# Nanobody mutations against a Sel1 repeat family protein

The target is a Sel1 repeat family protein: MVSTKGEEDYRNGHRCLMTSNSYNLRDAMIYFEKAADEGHIEAAFQLGYLYLAGEPQIARNCEKALSCFEKCAEAGMSKAKYEVAKFYLEGIGVESDEKKAFELLVEAFREGFYLASGELYKCYEKGKGTEVDIDKALEYNGYARQMGLQGAEVDFIHLAALKNPNINEEGKLIY

The starting nanobody, numbered sequentially rather than by an antibody scheme: DVQLQASGGGSVQAGGSLRLSCVASQNGSNGRFHGWYRQVPGSQRERVALILGFYEWYAGSVEGRFTISRDNAKNSIYLQMNNLKPEDSAVYYCRAAGPDDYWGQGTQVTVSS

Structure prediction before any mutation:
């Protein structure tokens, strides 16, 4: 759980962010690092984004960003599991591990982070971390379409054509 | 492949308002929008408004006037700009930062005295 010192460091990091000068952004990262080392999960998550973005005075560091998100994922933060999975899918800051990524996406989805469906249907379509399964791809694409995820409708037409070769890419039967 | 499409710029009198939109063409930037930057010719891009996990950050020069928002399901972020000043004139860029780093092509904002 968050210590009193961890919560104080988190608030100090936020105070640094409220000012406009870029030196205070660097100080915010220092405070967030301290808070994260004290177990403050929200601080670790924000620090991960700061490392991922890279600002003119703060070098981008994908390995440190992943480390931050992994701490959050281990603490049960479903959106952090989603973030970690994307790192392992692409092998950025870490050696690619599609099976680990797939498992994390499934966990995030089961926990209610339904944006993970956007990655899951692609995993089933392409066999990333799982066997190719067009029926599962269509199922998760259905969740993605319910969420209104951009591109999911077009991908549905593609997936349907893969499932039934007598249906063209416009979703019409061909004889 | 992910493309960011920024829009909503234009010309406005000082004191006016504009709303910028940025949409990603695919899921690649889902939940990864970082925020808005701006640039005047001859200067570095500067931070305007950022989303840092659960925290929204604003540059001091836009404090209380600009509001960033995000719609992850629609792969979009927005920037509501109120009480615009001539010094807000710039090209505004949206950014999505994840394992890959994406920039919109920019939208011009021009504020007249």
């Amino acid at each position: 759980m968050v210590s009193t010192k961890g919560e104080e460091d988190y608030r100090n990091g936020h105070r640094c962010l409220m000012t406009s000068n870029s030196y205070n952004l660097r100080d915010a990262m220092i405070y967030f690092e301290k808070a994260a080392d004290e177990g403050h999960i929200e601080a670790a998550f924000q620090l991960g984004y700061l490392y991922l973005a890279g600002e003119p005075q703060i070098a981008r560091n994908c390995e440190k960003a992943l480390s931050c998100f992994e701490k959050c994922a281990e603490a049960g933060m479903s959106k952090a599991k989603y973030e970690v999975a994307k790192f392992y899918l692409e092998g950025i800051g870490v050696e690619s591990d599609e099976k680990k990524a797939f498992e994390l996406l499934v966990e995030a989805f089961r926990e209610g982070f339904y944006l993970a469906s956007g990655e899951l249907y692609k995993c089933y379509e392409k066999g990333k971390g799982t066997e190719v399964d067009i029926d599962k791809a269509l199922e998760y694409n259905g969740y993605a379409r319910q969420m209104g995820l951009q591109g999911a409708e077009v991908d549905f037409i593609h997936l349907a054509a893969l499932k039934n070769p007598n249906i063209n890419e416009e979703g019409k039967l061909i004889y | 492949d992910v493309q960011l499409q920024a829009s909503g710029g234009g010309s406005v009198q000082a004191g006016g308002s504009l709303r910028l939109s940025c949409v990603a063409s695919q899921n690649g930037s889902n939940g990864r929008f970082h925020g808005w930057y701006r640039q005047v010719p001859g200067s570095q891009r500067e931070r305007v408004a950022l989303i840092l996990g659960f925290y929204e950050w604003y540059a001091g020069s836009v404090e209380g006037r600009f509001t960033i928002s995000r719609d992850n399901a629609k792969n979009s972020i927005y920037l509501q700009m109120n009480n615009l000043k001539p010094e807000d004139s710039a090209v505004y860029y949206c950014r999505a930062a994840g394992p890959d780093d994406y920039w919109g092509q920019g939208t011009q904002v021009t504020v007249s005295s």

All structures and binding changes here are computed, and none has been checked by experiment.

## The CDR2 and CDR3 contacts

The first mutant, L52E+Y55W, comes out far behind the starting parent in the prediction. Binder L52 originally rests against target L17 and L50, and binder Y55 against target H14 and L17. The mutant cannot be placed reliably, so its contacts are unknown. A carboxylate between leucines is plausibly costly, but the larger ring at 55 could also contribute.

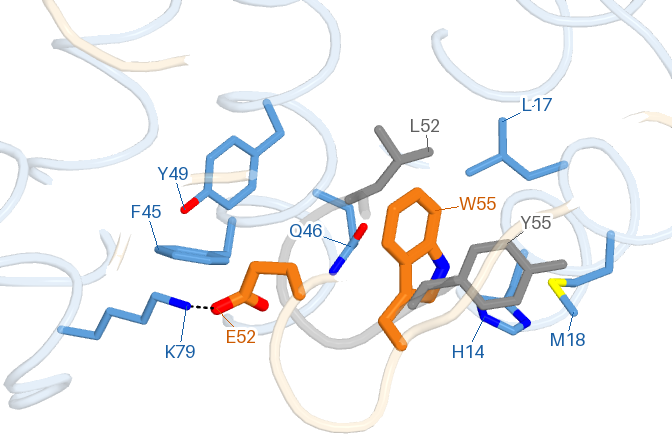
L52E+Y55W, with old side chains in gray, new ones in orange, and target H14, L17, M18, F45, Q46, Y49 and K79 in blue. These views use one predicted model apiece and draw its polar contacts as dashes; the description keeps to bonds found in a majority of the models.

D101E is computed to be unfavorable. In the parent, binder D101 forms a salt bridge with target R60. Glutamate keeps the charge and adds a methylene, which might spoil the pairing, though there is no trustworthy model of the mutant complex to check.

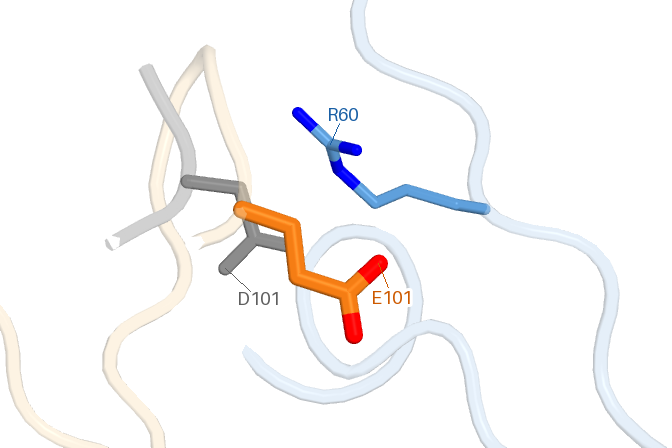
D101E beside target R60.

With G28A+P99L, the modelled interaction gets stronger, and this mutant becomes the parent. Binder position 28 has no persistent target contact before or after. Binder P99 lies against target F87, E90 and I92 and hydrogen bonds through its backbone to target R60; leucine keeps only the E90 and I92 contacts.

The nanobody also repositions. Its R32 gains a salt bridge to target E90 and contact with target L52, and its N30 backbone bonds to target K86, while its H34 lets go of target A53 and E55. Removing proline may let CDR1 settle differently, but neither mutation is tested alone.

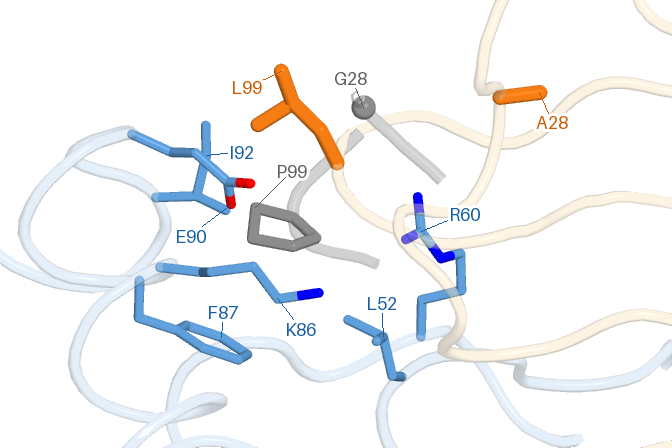
G28A+P99L with target L52, R60, K86, F87, E90 and I92.

## CDR2 against the target helices

W57N leaves predicted binding about the same and is not kept. The binder's tryptophan leans on target L17 and M18, whereas asparagine keeps the M18 contact and hydrogen bonds to target H14. The new polar contact may offset the lost hydrophobic surface.

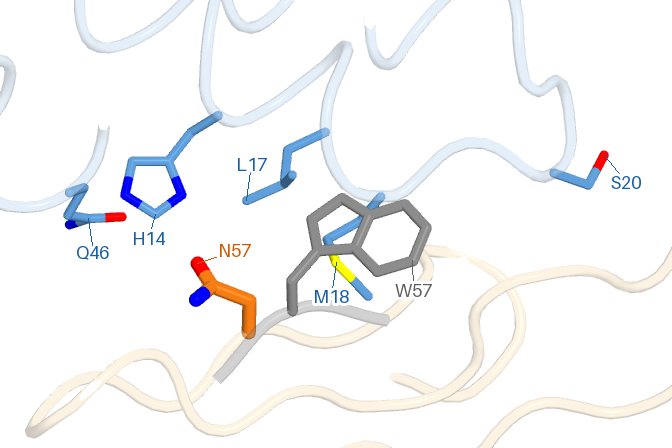
W57N near target H14, L17, M18, S20 and Q46.

L52G makes the modelled interaction much weaker. Binder L52 sits against target Y49 and L50 in this parent, and the glycine mutant finds no convincing placement. Together with the earlier mutant containing L52E, this suggests that the patch needs a hydrophobic side chain to cover it.

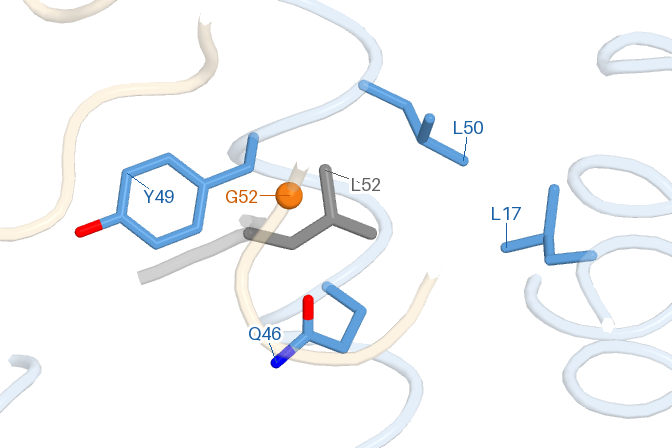
L52G with target L17, Q46, Y49 and L50.

## CDR1 and CDR3 around target E83 and E90

N30F+D100Y comes out level in the prediction, so the parent stays. Binder N30 hydrogen bonds to target K86 and E90, while phenylalanine has no stable partner. Binder D100 only grazes target R60, while tyrosine bonds to target E90 and rests on target I92. The binding orientation changes too, and binder R32 loses its salt bridge to target E83. These gains and losses may cancel.

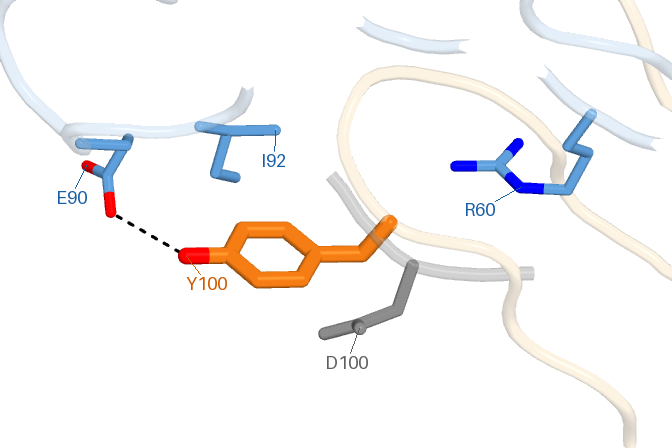
D100Y near target R60, E90 and I92.

R32Y is computed to be strongly unfavorable. Binder R32 runs along target Y49, L52, K86 and F87 and forms salt bridges with target E83 and E90. In a shifted complex, tyrosine still touches target Y49 and L52, reaches target F69 and hydrogen bonds to E83. A neutral ring cannot replace the salt bridges, which probably explains the loss.

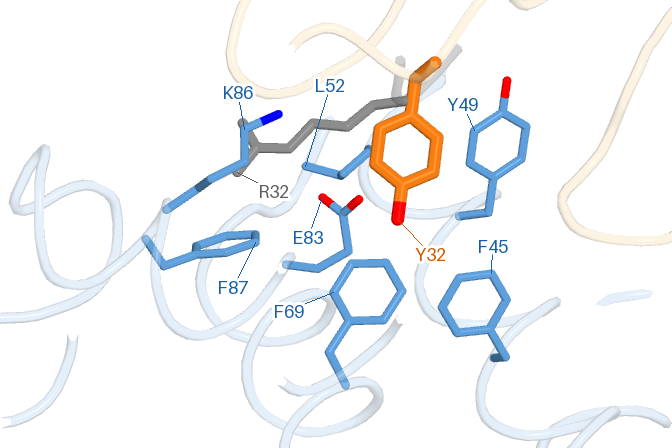
R32Y among target F45, Y49, L52, F69, E83, K86 and F87.

D100R falls behind the parent in the prediction. Where aspartate hardly engages the target, arginine pairs with target E90 and touches target I92. However, the nanobody moves, its R32 loses the E90 salt bridge, and its N30 loses the backbone bond to target K86. The new arginine may simply compete for an acid that is already well paired.

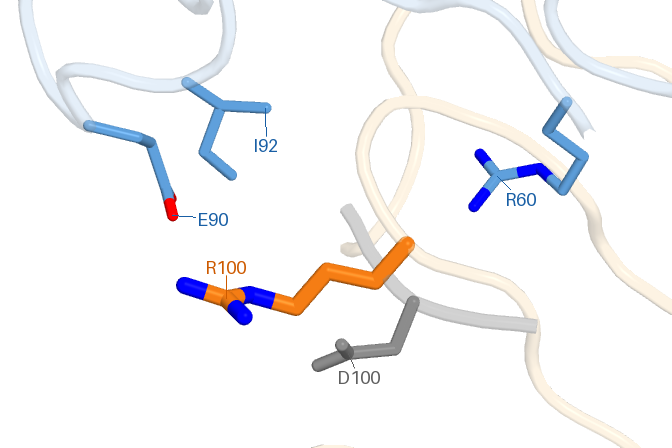
D100R with target R60, E90 and I92.

## CDR3 beside target A53 and R60

A97V is computed to be favorable and is carried forward. Binder A97 scarcely reaches target A53, whereas valine packs against it, although binder R95 gives up its own packing there in this model. A slightly larger hydrophobic side chain seems to fill spare room.

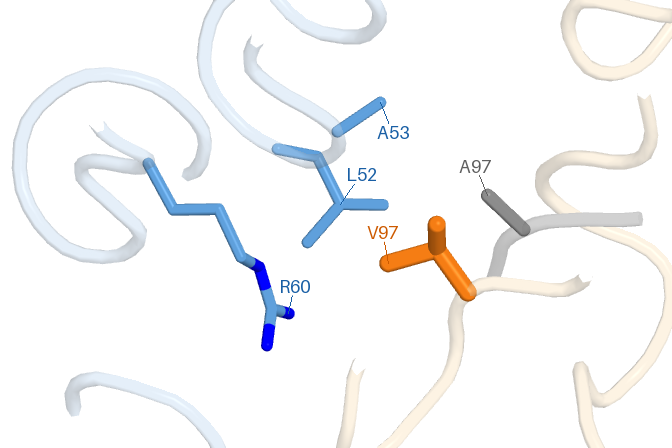
A97V next to target L52, A53 and R60.

D101E, now on the parent carrying G28A+A97V+P99L, comes out ahead in the prediction and is kept. Here binder D101 only brushes target A53 and R60, and glutamate only brushes R60, so the contacts do not explain the gain. The starting design had a salt bridge at this position to disturb and this parent does not, which may be why the same mutation fares differently.

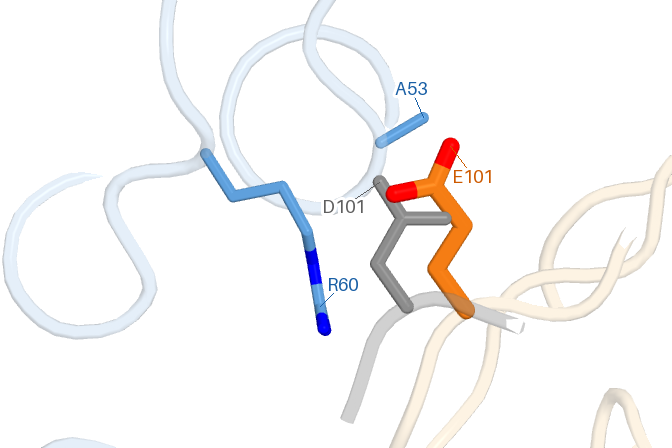
D101E near target A53 and R60.

## Contacts across the three CDRs

With R32H, the modelled interaction gets far weaker. Histidine touches target Y49 and hydrogen bonds to target E83, but the arginine's salt bridges are gone and the nanobody shifts. Histidine is shorter and mostly neutral, so it probably cannot serve both target E83 and E90. New CDR2 hydrogen bonds to target Y10 and Q46 apparently do not compensate.

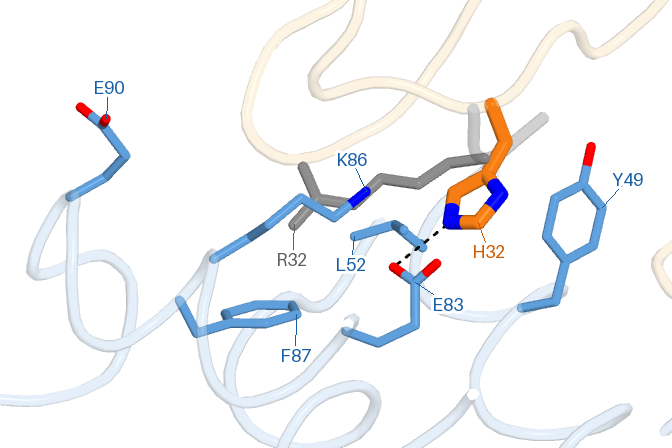
R32H with target Y49, L52, E83, K86, F87 and E90.

W57N+G98L lands far behind in the prediction. In this parent, binder W57 contacts target H14, L17 and Q46, with a hydrogen bond to Q46; asparagine bonds to H14 and touches L17. Binder G98 makes a backbone hydrogen bond to target R60, while leucine has no lasting contact. The earlier tolerance of W57N points toward G98L, but that was a different parent, so the blame is uncertain.

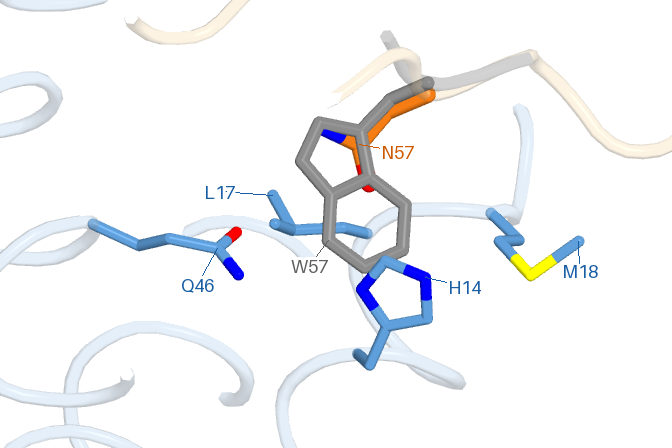
W57N beside target H14, L17, M18 and Q46.

G98A alone is computed to be highly unfavorable. The backbone bond to target R60 survives, yet binder N30 and R32 lose their polar links to target E90, and binder N75 loses its hydrogen bond to target Q150. Glycine may permit a loop shape or close fit that even a methyl group disturbs, which would also fit the G98L result.

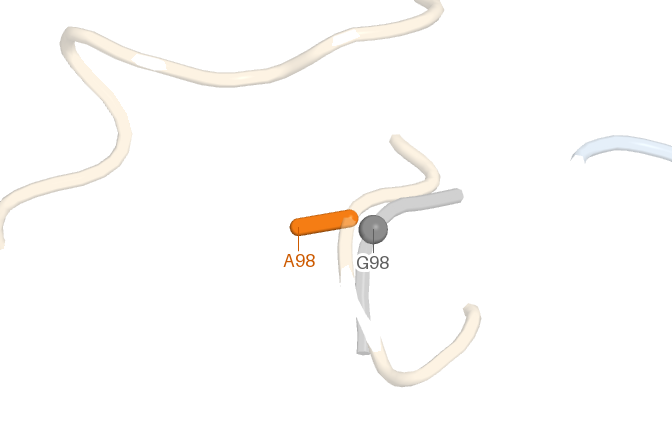
G98A, with no target residue near enough to be drawn.

For R32Y+Y55K, the modelled interaction is much weaker than the parent's. Tyrosine at 32 again trades the salt bridges for a hydrogen bond to target E83. Binder Y55 bonds to target E42 and K79 and lies against target F45 and Q46, whereas lysine makes only glancing contacts. R32Y was already very unfavorable alone in an earlier parent, so the cost of Y55K cannot be separated out.

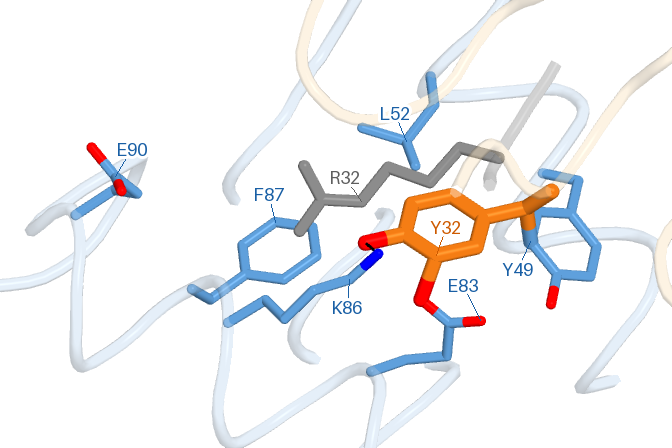
R32Y near target Y49, L52, E83, K86, F87 and E90.

R32L trails the parent by a wide margin in the prediction. Leucine retains contact with target Y49 and L52 but offers nothing to target E83 or E90. The nanobody shifts, and its N30 also loses the bond to E90. As with tyrosine and histidine, packing without a full positive charge appears insufficient.

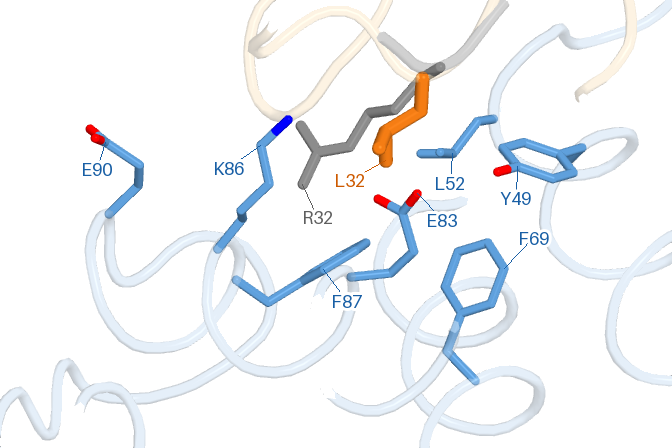
R32L among target Y49, L52, F69, E83, K86, F87 and E90.

## The interface as a whole

The best design carries G28A+A97V+P99L+D101E: DVQLQASGGGSVQAGGSLRLSCVASQNASNGRFHGWYRQVPGSQRERVALILGFYEWYAGSVEGRFTISRDNAKNSIYLQMNNLKPEDSAVYYCRAVGLDEYWGQGTQVTVSS

It comes out far ahead of the starting nanobody in the prediction, with moderate confidence in the modelled interface.

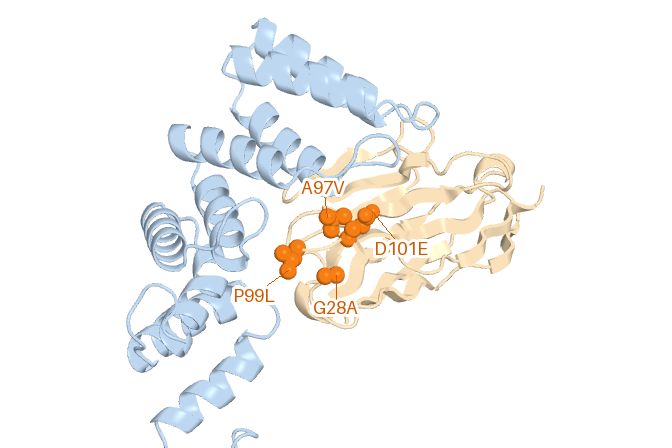
The whole final complex, with the target in pale blue, the binder in pale orange and the side chains that differ from the start as orange spheres.

The predictions favor arginine at binder position 32, where a long, positive side chain can lie along target Y49 and L52 and pair with target E83 and E90. They also favor hydrophobic leucine at binder 52 against target Y49 and L50, valine at binder 97 against target A53, and glycine at binder 98 by target R60. Binder A28 and L99 are supported only as a pair, and E101 only in the later background.

In the final model, the binder's aromatic F54, Y55 and W57 cover the target helices, while its Y37, R47 and R95 engage target E55. These roles rest mostly on modelled contacts, and W57 was replaceable in one parent.

The predictions argue against tyrosine, histidine or leucine at binder 32, against stripping the hydrophobic side chain from 52, and against adding any bulk at 98. They also discourage arginine at binder 100, where a new salt bridge to target E90 appears to come at the expense of the one from binder R32.